Biochemist: The target is a heavy metal transport/detoxification protein from Natronorubrum bangense: MIGCRESSDVSYTENTPVRYPTSPKTERSLPSRPETPAMKQTTLEVTGMACDGCEATVTDALEALEGVASATADHEAGEVRVEHDETTVDEITVSGTIEDAGYDVAT

The starting design is an 86-residue minibinder: VSNDEELEKEKLIKRFKNMHRIVKRFEKKYKRAKRNSDGGDGDNLKKLIKIEKKYQAYKDHNDELREKLKEEFGMTDEEIDEILKQ

Here is the predicted structure of the unmutated complex.
Amino acid sequence: MIGCRESSDVSYTENTPVRYPTSPKTERSLPSRPETPAMKQTTLEVTGMACDGCEATVTDALEALEGVASATADHEAGEVRVEHDETTVDEITVSGTIEDAGYDVAT
Amino acid sequence: VSNDEELEKEKLIKRFKNMHRIVKRFEKKYKRAKRNSDGGDGDNLKKLIKIEKKYQAYKDHNDELREKLKEEFGMTDEEIDEILKQ
Repeated sequence: MIGCRESSDVSYTENTPVRYPTSPKTERSLPSRPETPAMKQTTLEVTGMACDGCEATVTDALEALEGVASATADHEAGEVRVEHDETTVDEITVSGTIEDAGYDVAT
Repeated sequence: VSNDEELEKEKLIKRFKNMHRIVKRFEKKYKRAKRNSDGGDGDNLKKLIKIEKKYQAYKDHNDELREKLKEEFGMTDEEIDEILKQ
């Protein structure tokens, strides 16, 4: 395979957090810290998701909640990550929404 | 400017209503699972036990939020039930 160009530094910038917003001095880092506007990042261990369709079902149900900013599901890791306003949508409501969709939350 | 207490009350009401919706959905699942298990089928009994446990956990949490509304904001059960009627 010739023609693979190794000048790919540019291509990995899209998905690599190394290109973080260049304001690390204010240090709004990824760890679930309440440094965003009253939002909490919660990671739940979820079983029963078998495919990408299951991921979409979970994320759609979570994003329909008022107070959920984003949701990401990874069926291979068995994880669901949610950014939510815990004063209006608490972790137990997040768990209940996932289980209502038909999946099991382990934590 | 309304005071911070009224804002906190509205947030807790919203949290309570969100959890209440989950409780009602699991109540329906529980009633269905209970009807399906009346024949003594072992697989349906296992499903009933799972659903009952989840329903009770969500109901207990919703009851805790109701108690917070009563204790922290002086709401009565009648006022809380009225909010759920909309």

Where do they meet?

Structural biologist: Binder helices 1 and 2 lie against the target helix running from Ile92 to Asp100, with nearby loops contributing Thr88, Asp90 and Asp104. All structures and binding effects here are computed, not measured. Each round is compared with the baseline, the best design so far.

Biochemist: Are Lys11Ala and Phe26Leu together expected to increase affinity?

Structural biologist: No, a decrease is expected. In helix 1, Phe26 rests against target Glu99 and Asp100, whereas leucine reaches only Glu99. Ala11 touches target Thr87, which lysine only grazes, and binder Asn18 loses its hydrogen bond to the target's Thr88 backbone. Either replacement could be responsible.

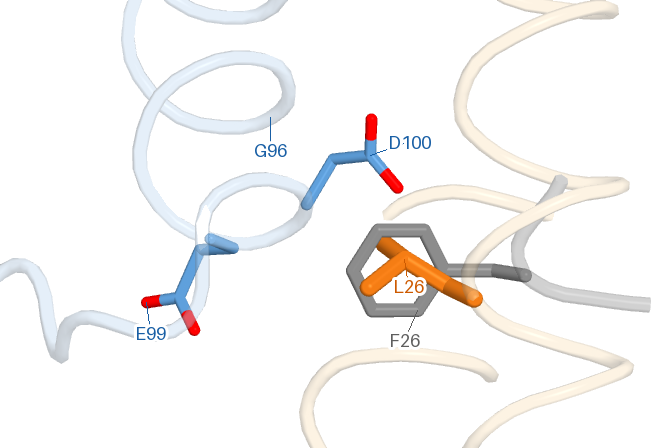
Phe26Leu beside target Gly96, Glu99 and Asp100, with the old side chain gray, the new one orange and target residues blue. Throughout, dashed lines are the polar contacts of just the one model drawn; some don't hold up in repeat predictions, and the text doesn't count them.

Biochemist: Which binds more tightly, Phe26Tyr or the baseline?

Structural biologist: The baseline, by a wide predicted margin. Tyrosine hardly reaches target Glu99 and leaves Asp100, which also loses its salt bridge with binder Lys29. The added hydroxyl may fit poorly beside these carboxylates.

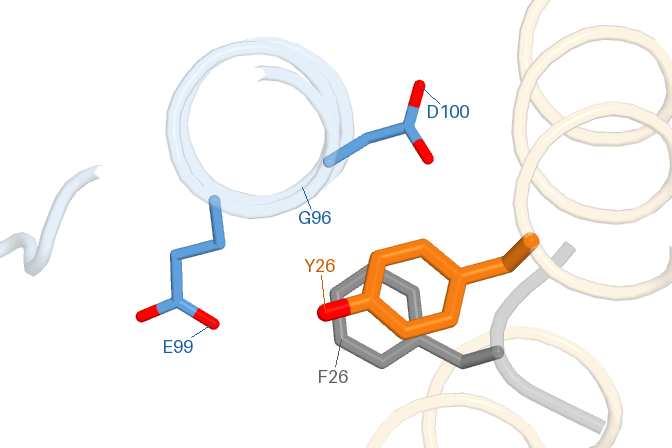
Phe26Tyr near target Gly96, Glu99 and Asp100.

Biochemist: Does Asn18Gln move binding up, down or leave it flat?

Structural biologist: Up, in the prediction. This helix 1 residue keeps its hydrogen bond to the target's Thr88 backbone, adds one to the Glu66 backbone and nestles against target Leu65 and Glu66. The extra methylene probably lets the amide span both loops. Binder Lys11 also gains a salt bridge with target Asp85. Gln18 joins the baseline.

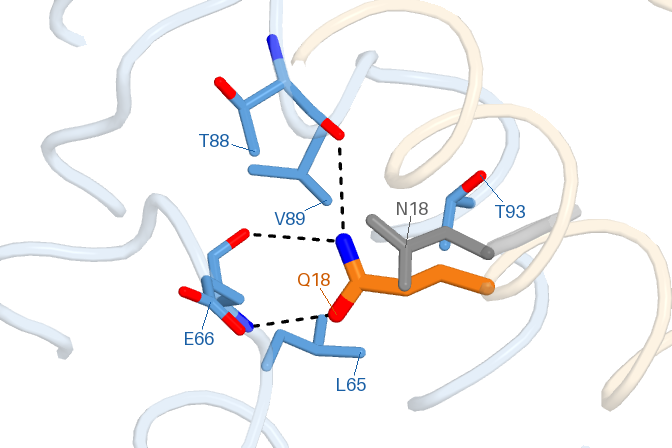
Asn18Gln among target Leu65, Glu66, Thr88, Val89 and Thr93.

Biochemist: Should Phe26Leu alone raise affinity on this baseline?

Structural biologist: No, a large drop is predicted. Leucine again touches target Glu99 but not Asp100, and binder Lys11, Lys14 and Arg15 lose contacts around target Thr87 and Thr88. Gains along helix 2 apparently cannot replace the ring's broad face.

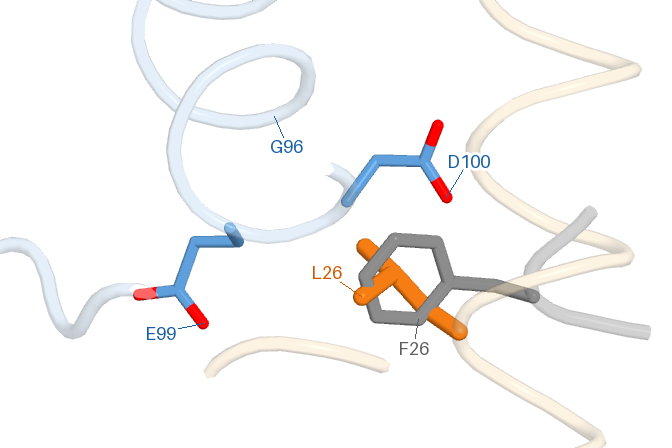
Phe26Leu near target Gly96, Glu99 and Asp100.

Biochemist: How does Lys54Leu, in helix 2, compare with the baseline?

Structural biologist: The variant is predicted to bind more tightly, and is carried forward. Leucine gives up salt bridges with target Glu99 and Asp104 but still leans on Glu99, which now pairs with binder Lys50. Leucine may cover glutamate's nonpolar stem while a neighbour supplies the charge.

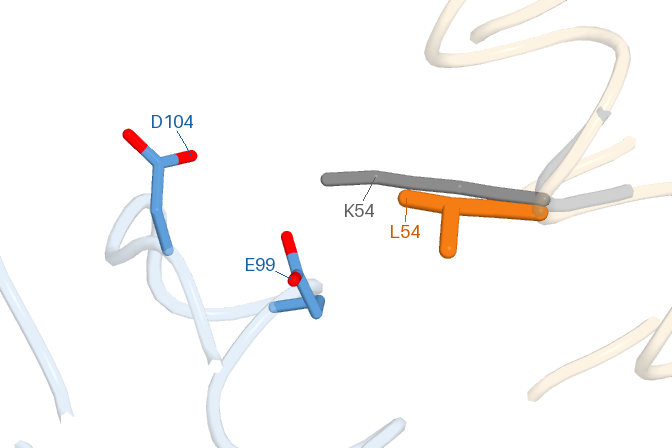
Lys54Leu with target Glu99 and Asp104.

Biochemist: Up, down or flat for Phe26Thr with Tyr58Asn?

Structural biologist: Sharply down in the prediction, with no reliable placement of the binder. Phe26 covers target Glu99 and Asp100, while Tyr58 in helix 2 covers target Ile92 and Gly96. Swapping both rings for small polar groups probably removes too much packing surface.

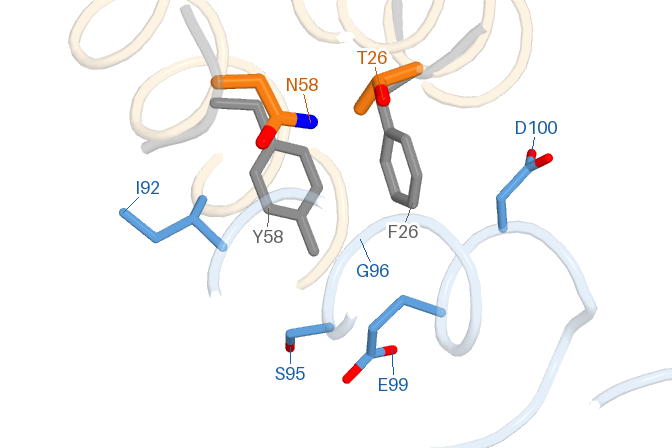
Tyr58Asn and Phe26Thr laid onto the earlier pose, near target Ile92, Ser95, Gly96, Glu99 and Asp100.

Biochemist: Would Arg15Tyr with Ile22Tyr, both in helix 1, strengthen binding?

Structural biologist: No, it is expected to weaken greatly. Arg15 normally touches target Thr88 and pairs with Asp90, and Ile22 sits on target Gly96. The variant docks differently: Tyr15 has no lasting contact, and Tyr22 meets target Met39, Gln41 and Glu83. The rings may not fit the original site, though I cannot separate their effects.

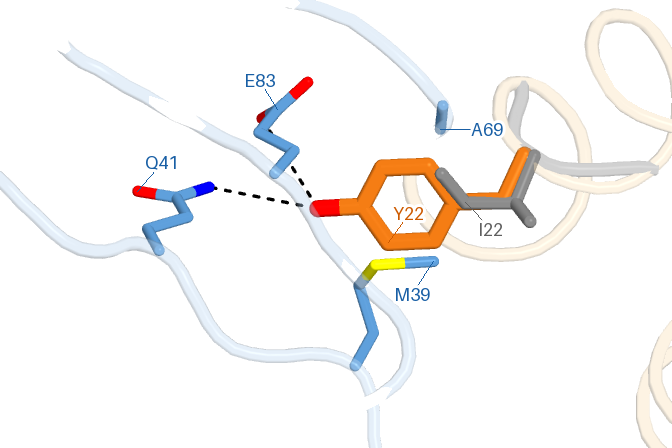
Ile22Tyr with the old binder laid onto the new pose, near target Met39, Gln41, Ala69 and Glu83.

Biochemist: Which is tighter, Arg25His or the baseline?

Structural biologist: The baseline is predicted to be far tighter. Arg25, in helix 1, forms a salt bridge with target Asp100. With histidine the binder shifts, bringing this position to target Asp60 and Ala64. Shorter and mostly uncharged, histidine probably cannot hold the original pairing.

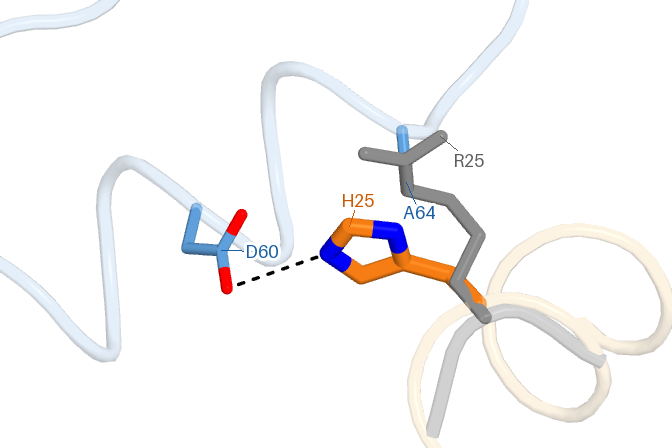
Arg25His with the old binder laid onto the new pose, near target Asp60 and Ala64.

Biochemist: Which way does Leu54Pro move binding?

Structural biologist: Steeply down, as modelled. Proline only brushes target Glu99, where leucine sits snugly, and the salt bridge from binder Lys50 to Glu99 disappears. Lacking a backbone NH, proline may also distort helix 2.

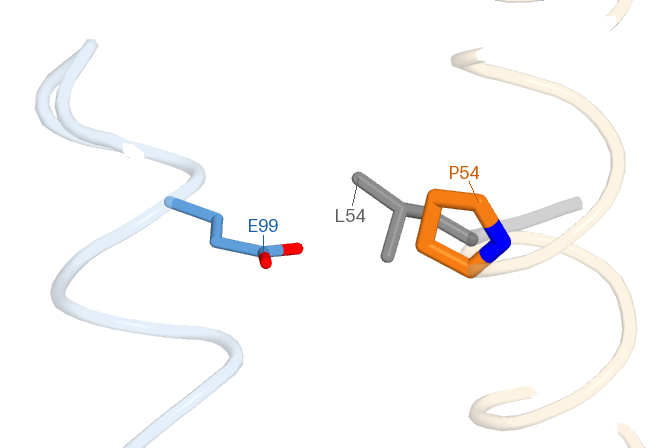
Leu54Pro beside target Glu99.

Biochemist: Is an increase expected from Lys11Tyr?

Structural biologist: No, a decrease is expected. Tyrosine keeps the contact with target Thr87 but loses the salt bridge to Asp85. The missing charge or the bulky ring could be the cause.

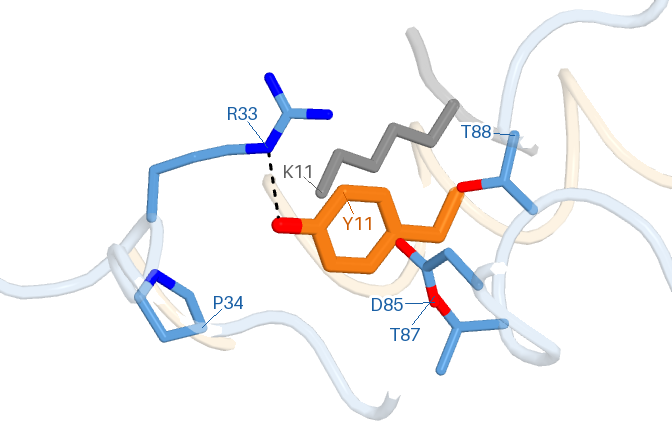
Lys11Tyr near target Arg33, Pro34, Asp85, Thr87 and Thr88.

Biochemist: Now that the baseline carries Gln18 and Leu54, how does Phe26Tyr compare?

Structural biologist: The baseline is predicted to bind much more tightly, and the variant finds no convincing docking position. Phenylalanine's seat on target Glu99 and Asp100 seems intolerant of even an added hydroxyl.

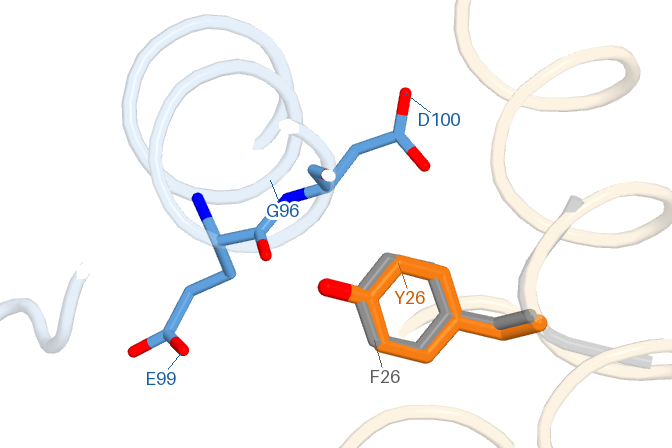
Phe26Tyr laid onto the earlier pose, near target Gly96, Glu99 and Asp100.

Biochemist: Up, down or flat for Lys29Ala with Leu65Pro in the binder?

Structural biologist: Far down in the prediction, with no dependable arrangement of the complex. Alanine cannot reproduce Lys29's salt bridge and backbone hydrogen bond to target Asp100. Binder Leu65 only skims target Asp90, but proline could disrupt helix 2. Either might explain the loss.

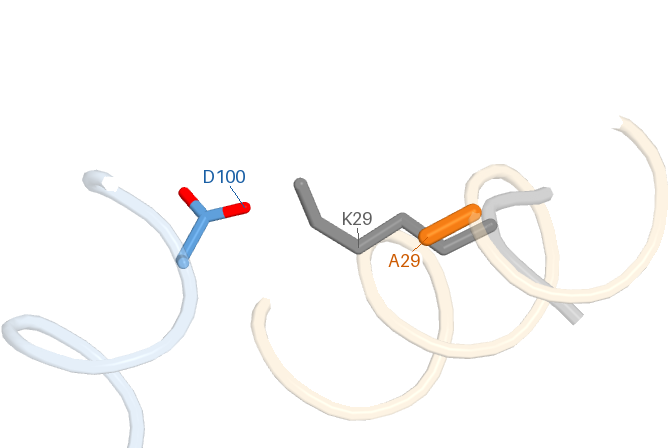
Lys29Ala laid onto the earlier pose, near target Asp100.

Biochemist: Are Val1Ser and Lys14Thr expected to improve affinity?

Structural biologist: Yes, an increase is expected, and both enter the baseline. Position 1 stays clear of the target either way. Thr14, in helix 1, retains lysine's packing against target Glu66 and Thr88 but loses the Glu66 salt bridge. The contacts do not explain the gain, and neither replacement can take sole credit.

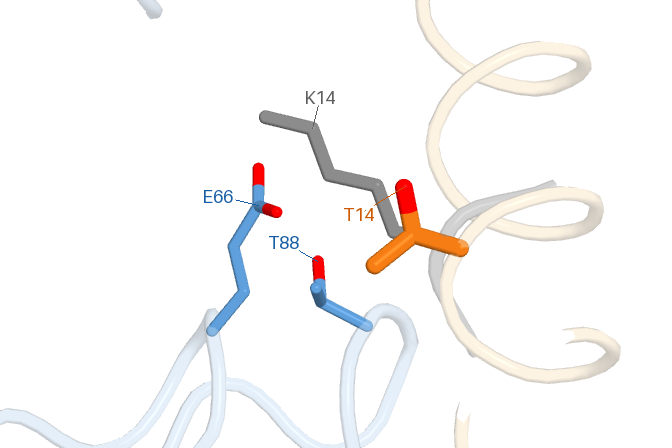
Lys14Thr beside target Glu66 and Thr88.

Biochemist: Which holds the target more tightly, Ile22Gln or the baseline?

Structural biologist: The baseline, by a large computed margin; the variant has no trustworthy placement. Isoleucine rests on target Gly96, whose lack of a side chain exposes the helix backbone. A compact nonpolar group probably suits that patch better than a flexible amide.

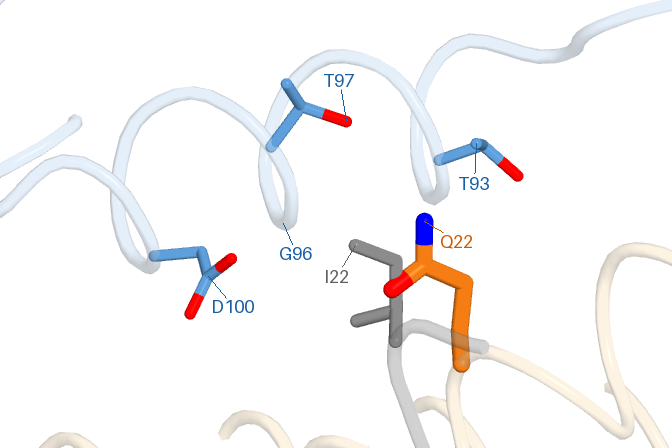
Ile22Gln near target Thr93, Gly96, Thr97 and Asp100.

Biochemist: Does Arg25Lys shift binding?

Structural biologist: The prediction is flat, so Arg25 stays. Lysine preserves both the packing and the salt bridge with target Asp100. Taken with histidine's result, this suggests that a long, positive side chain is what matters.

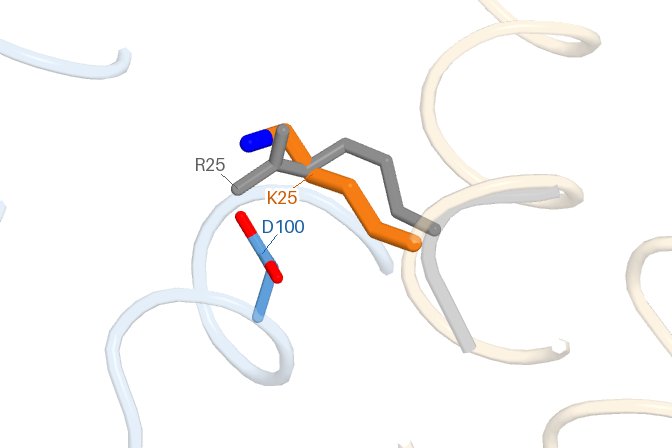
Arg25Lys beside target Asp100.

Biochemist: Should Ile22His with Lys50Tyr increase affinity?

Structural biologist: No, a large decrease is expected. His22 still meets target Gly96, but binder Phe26 loses its packing on Glu99 and Asp100. In helix 2, Tyr50 trades salt bridges with target Glu99 and Asp104 for a hydrogen bond to Glu99. Histidine may disturb the neighbouring ring, though both replacements could contribute.

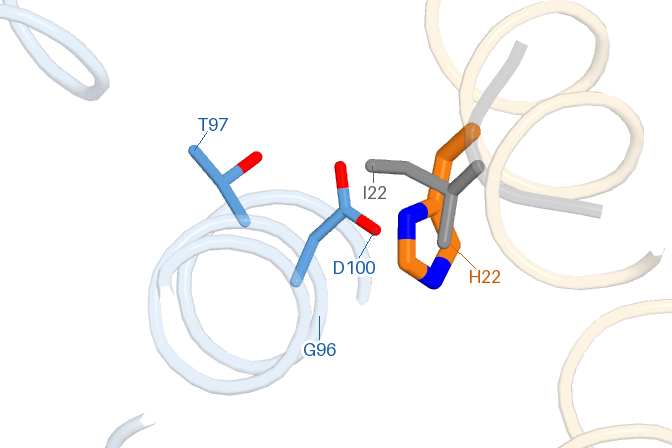
Ile22His near target Gly96, Thr97 and Asp100.

Biochemist: Compare Arg15Leu plus Leu54Lys with the baseline: which is tighter?

Structural biologist: Neither; they are predicted to be equivalent, so the baseline stands. Leu15 loses the salt bridge with target Asp90 but lies along Thr88, Val89 and Asp90. Lys54 regains its pairing with target Glu99 and Asp104, while binder Lys50 lets go of Glu99. Opposing effects could be cancelling.

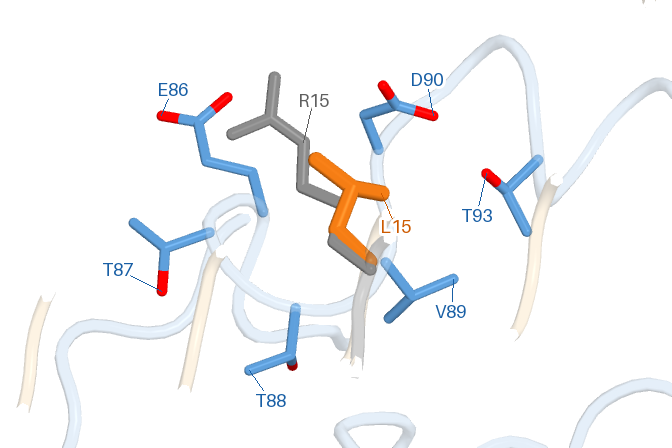
Arg15Leu along target Glu86, Thr87, Thr88, Val89, Asp90 and Thr93.

Biochemist: Up, down or flat for Lys11Arg with Lys50Arg?

Structural biologist: Flat, as computed, and neither is kept. Arg11 touches target Thr87 without lysine's bridge to Asp85. Arg50 keeps the bridges to target Glu99 and Asp104 and adds a hydrogen bond to the Val105 backbone. The Asp85 bridge may be dispensable, or its loss offset.

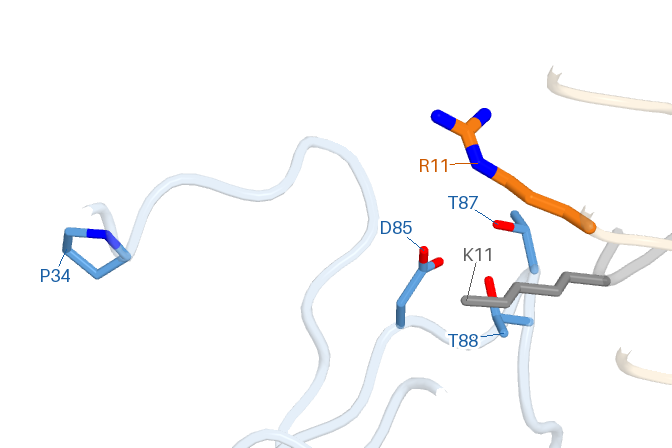
Lys11Arg near target Pro34, Asp85, Thr87 and Thr88.

Biochemist: Is Lys50Glu expected to raise affinity?

Structural biologist: No, essentially no change is expected, and Lys50 stays. Salt bridges with target Glu99 and Asp104 give way to like charges close together. The contacts do not explain this tolerance, but it suggests those bridges contribute little.

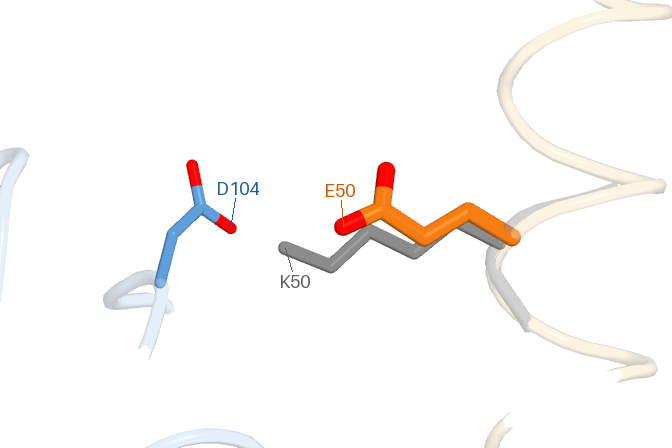
Lys50Glu with the old binder laid onto the new pose, near target Asp104.

Biochemist: Which design is best overall?

Structural biologist: The one carrying Val1Ser, Lys14Thr, Asn18Gln and Lys54Leu. It is predicted to bind far better than the start, with a confidently modelled interface: SSNDEELEKEKLITRFKQMHRIVKRFEKKYKRAKRNSDGGDGDNLKKLIKIEKLYQAYKDHNDELREKLKEEFGMTDEEIDEILKQ

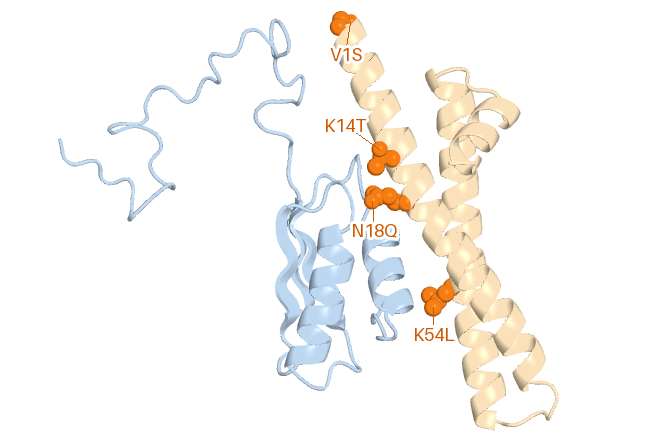
The final complex, with the target pale blue, the binder pale orange and side chains that differ from the start as orange spheres.

Biochemist: What does this target want from a binder?

Structural biologist: The predictions favor a closely fitted helix 1: glutamine at 18 to reach the target's Glu66 and Thr88 backbones, isoleucine at 22 over Gly96, phenylalanine at 26 across Glu99 and Asp100, and arginine or lysine at 25 to pair with Asp100. On helix 2 they favor leucine at 54 against target Glu99.

Binder Lys29 at target Asp100, Tyr58 over Ile92 and Gly96, and His61 at Asp90 also line the interface, though none is tested alone. Binder position 50 tolerates charge reversal, and 14 and 15 can give up their salt bridges in the combinations tried.

The predictions argue against leucine or tyrosine at 26, polar or aromatic residues at 22, histidine at 25, tyrosine at 11 and proline in helix 2. Although the site is acidic, close fit and backbone hydrogen bonds appear to matter more than collecting every possible salt bridge.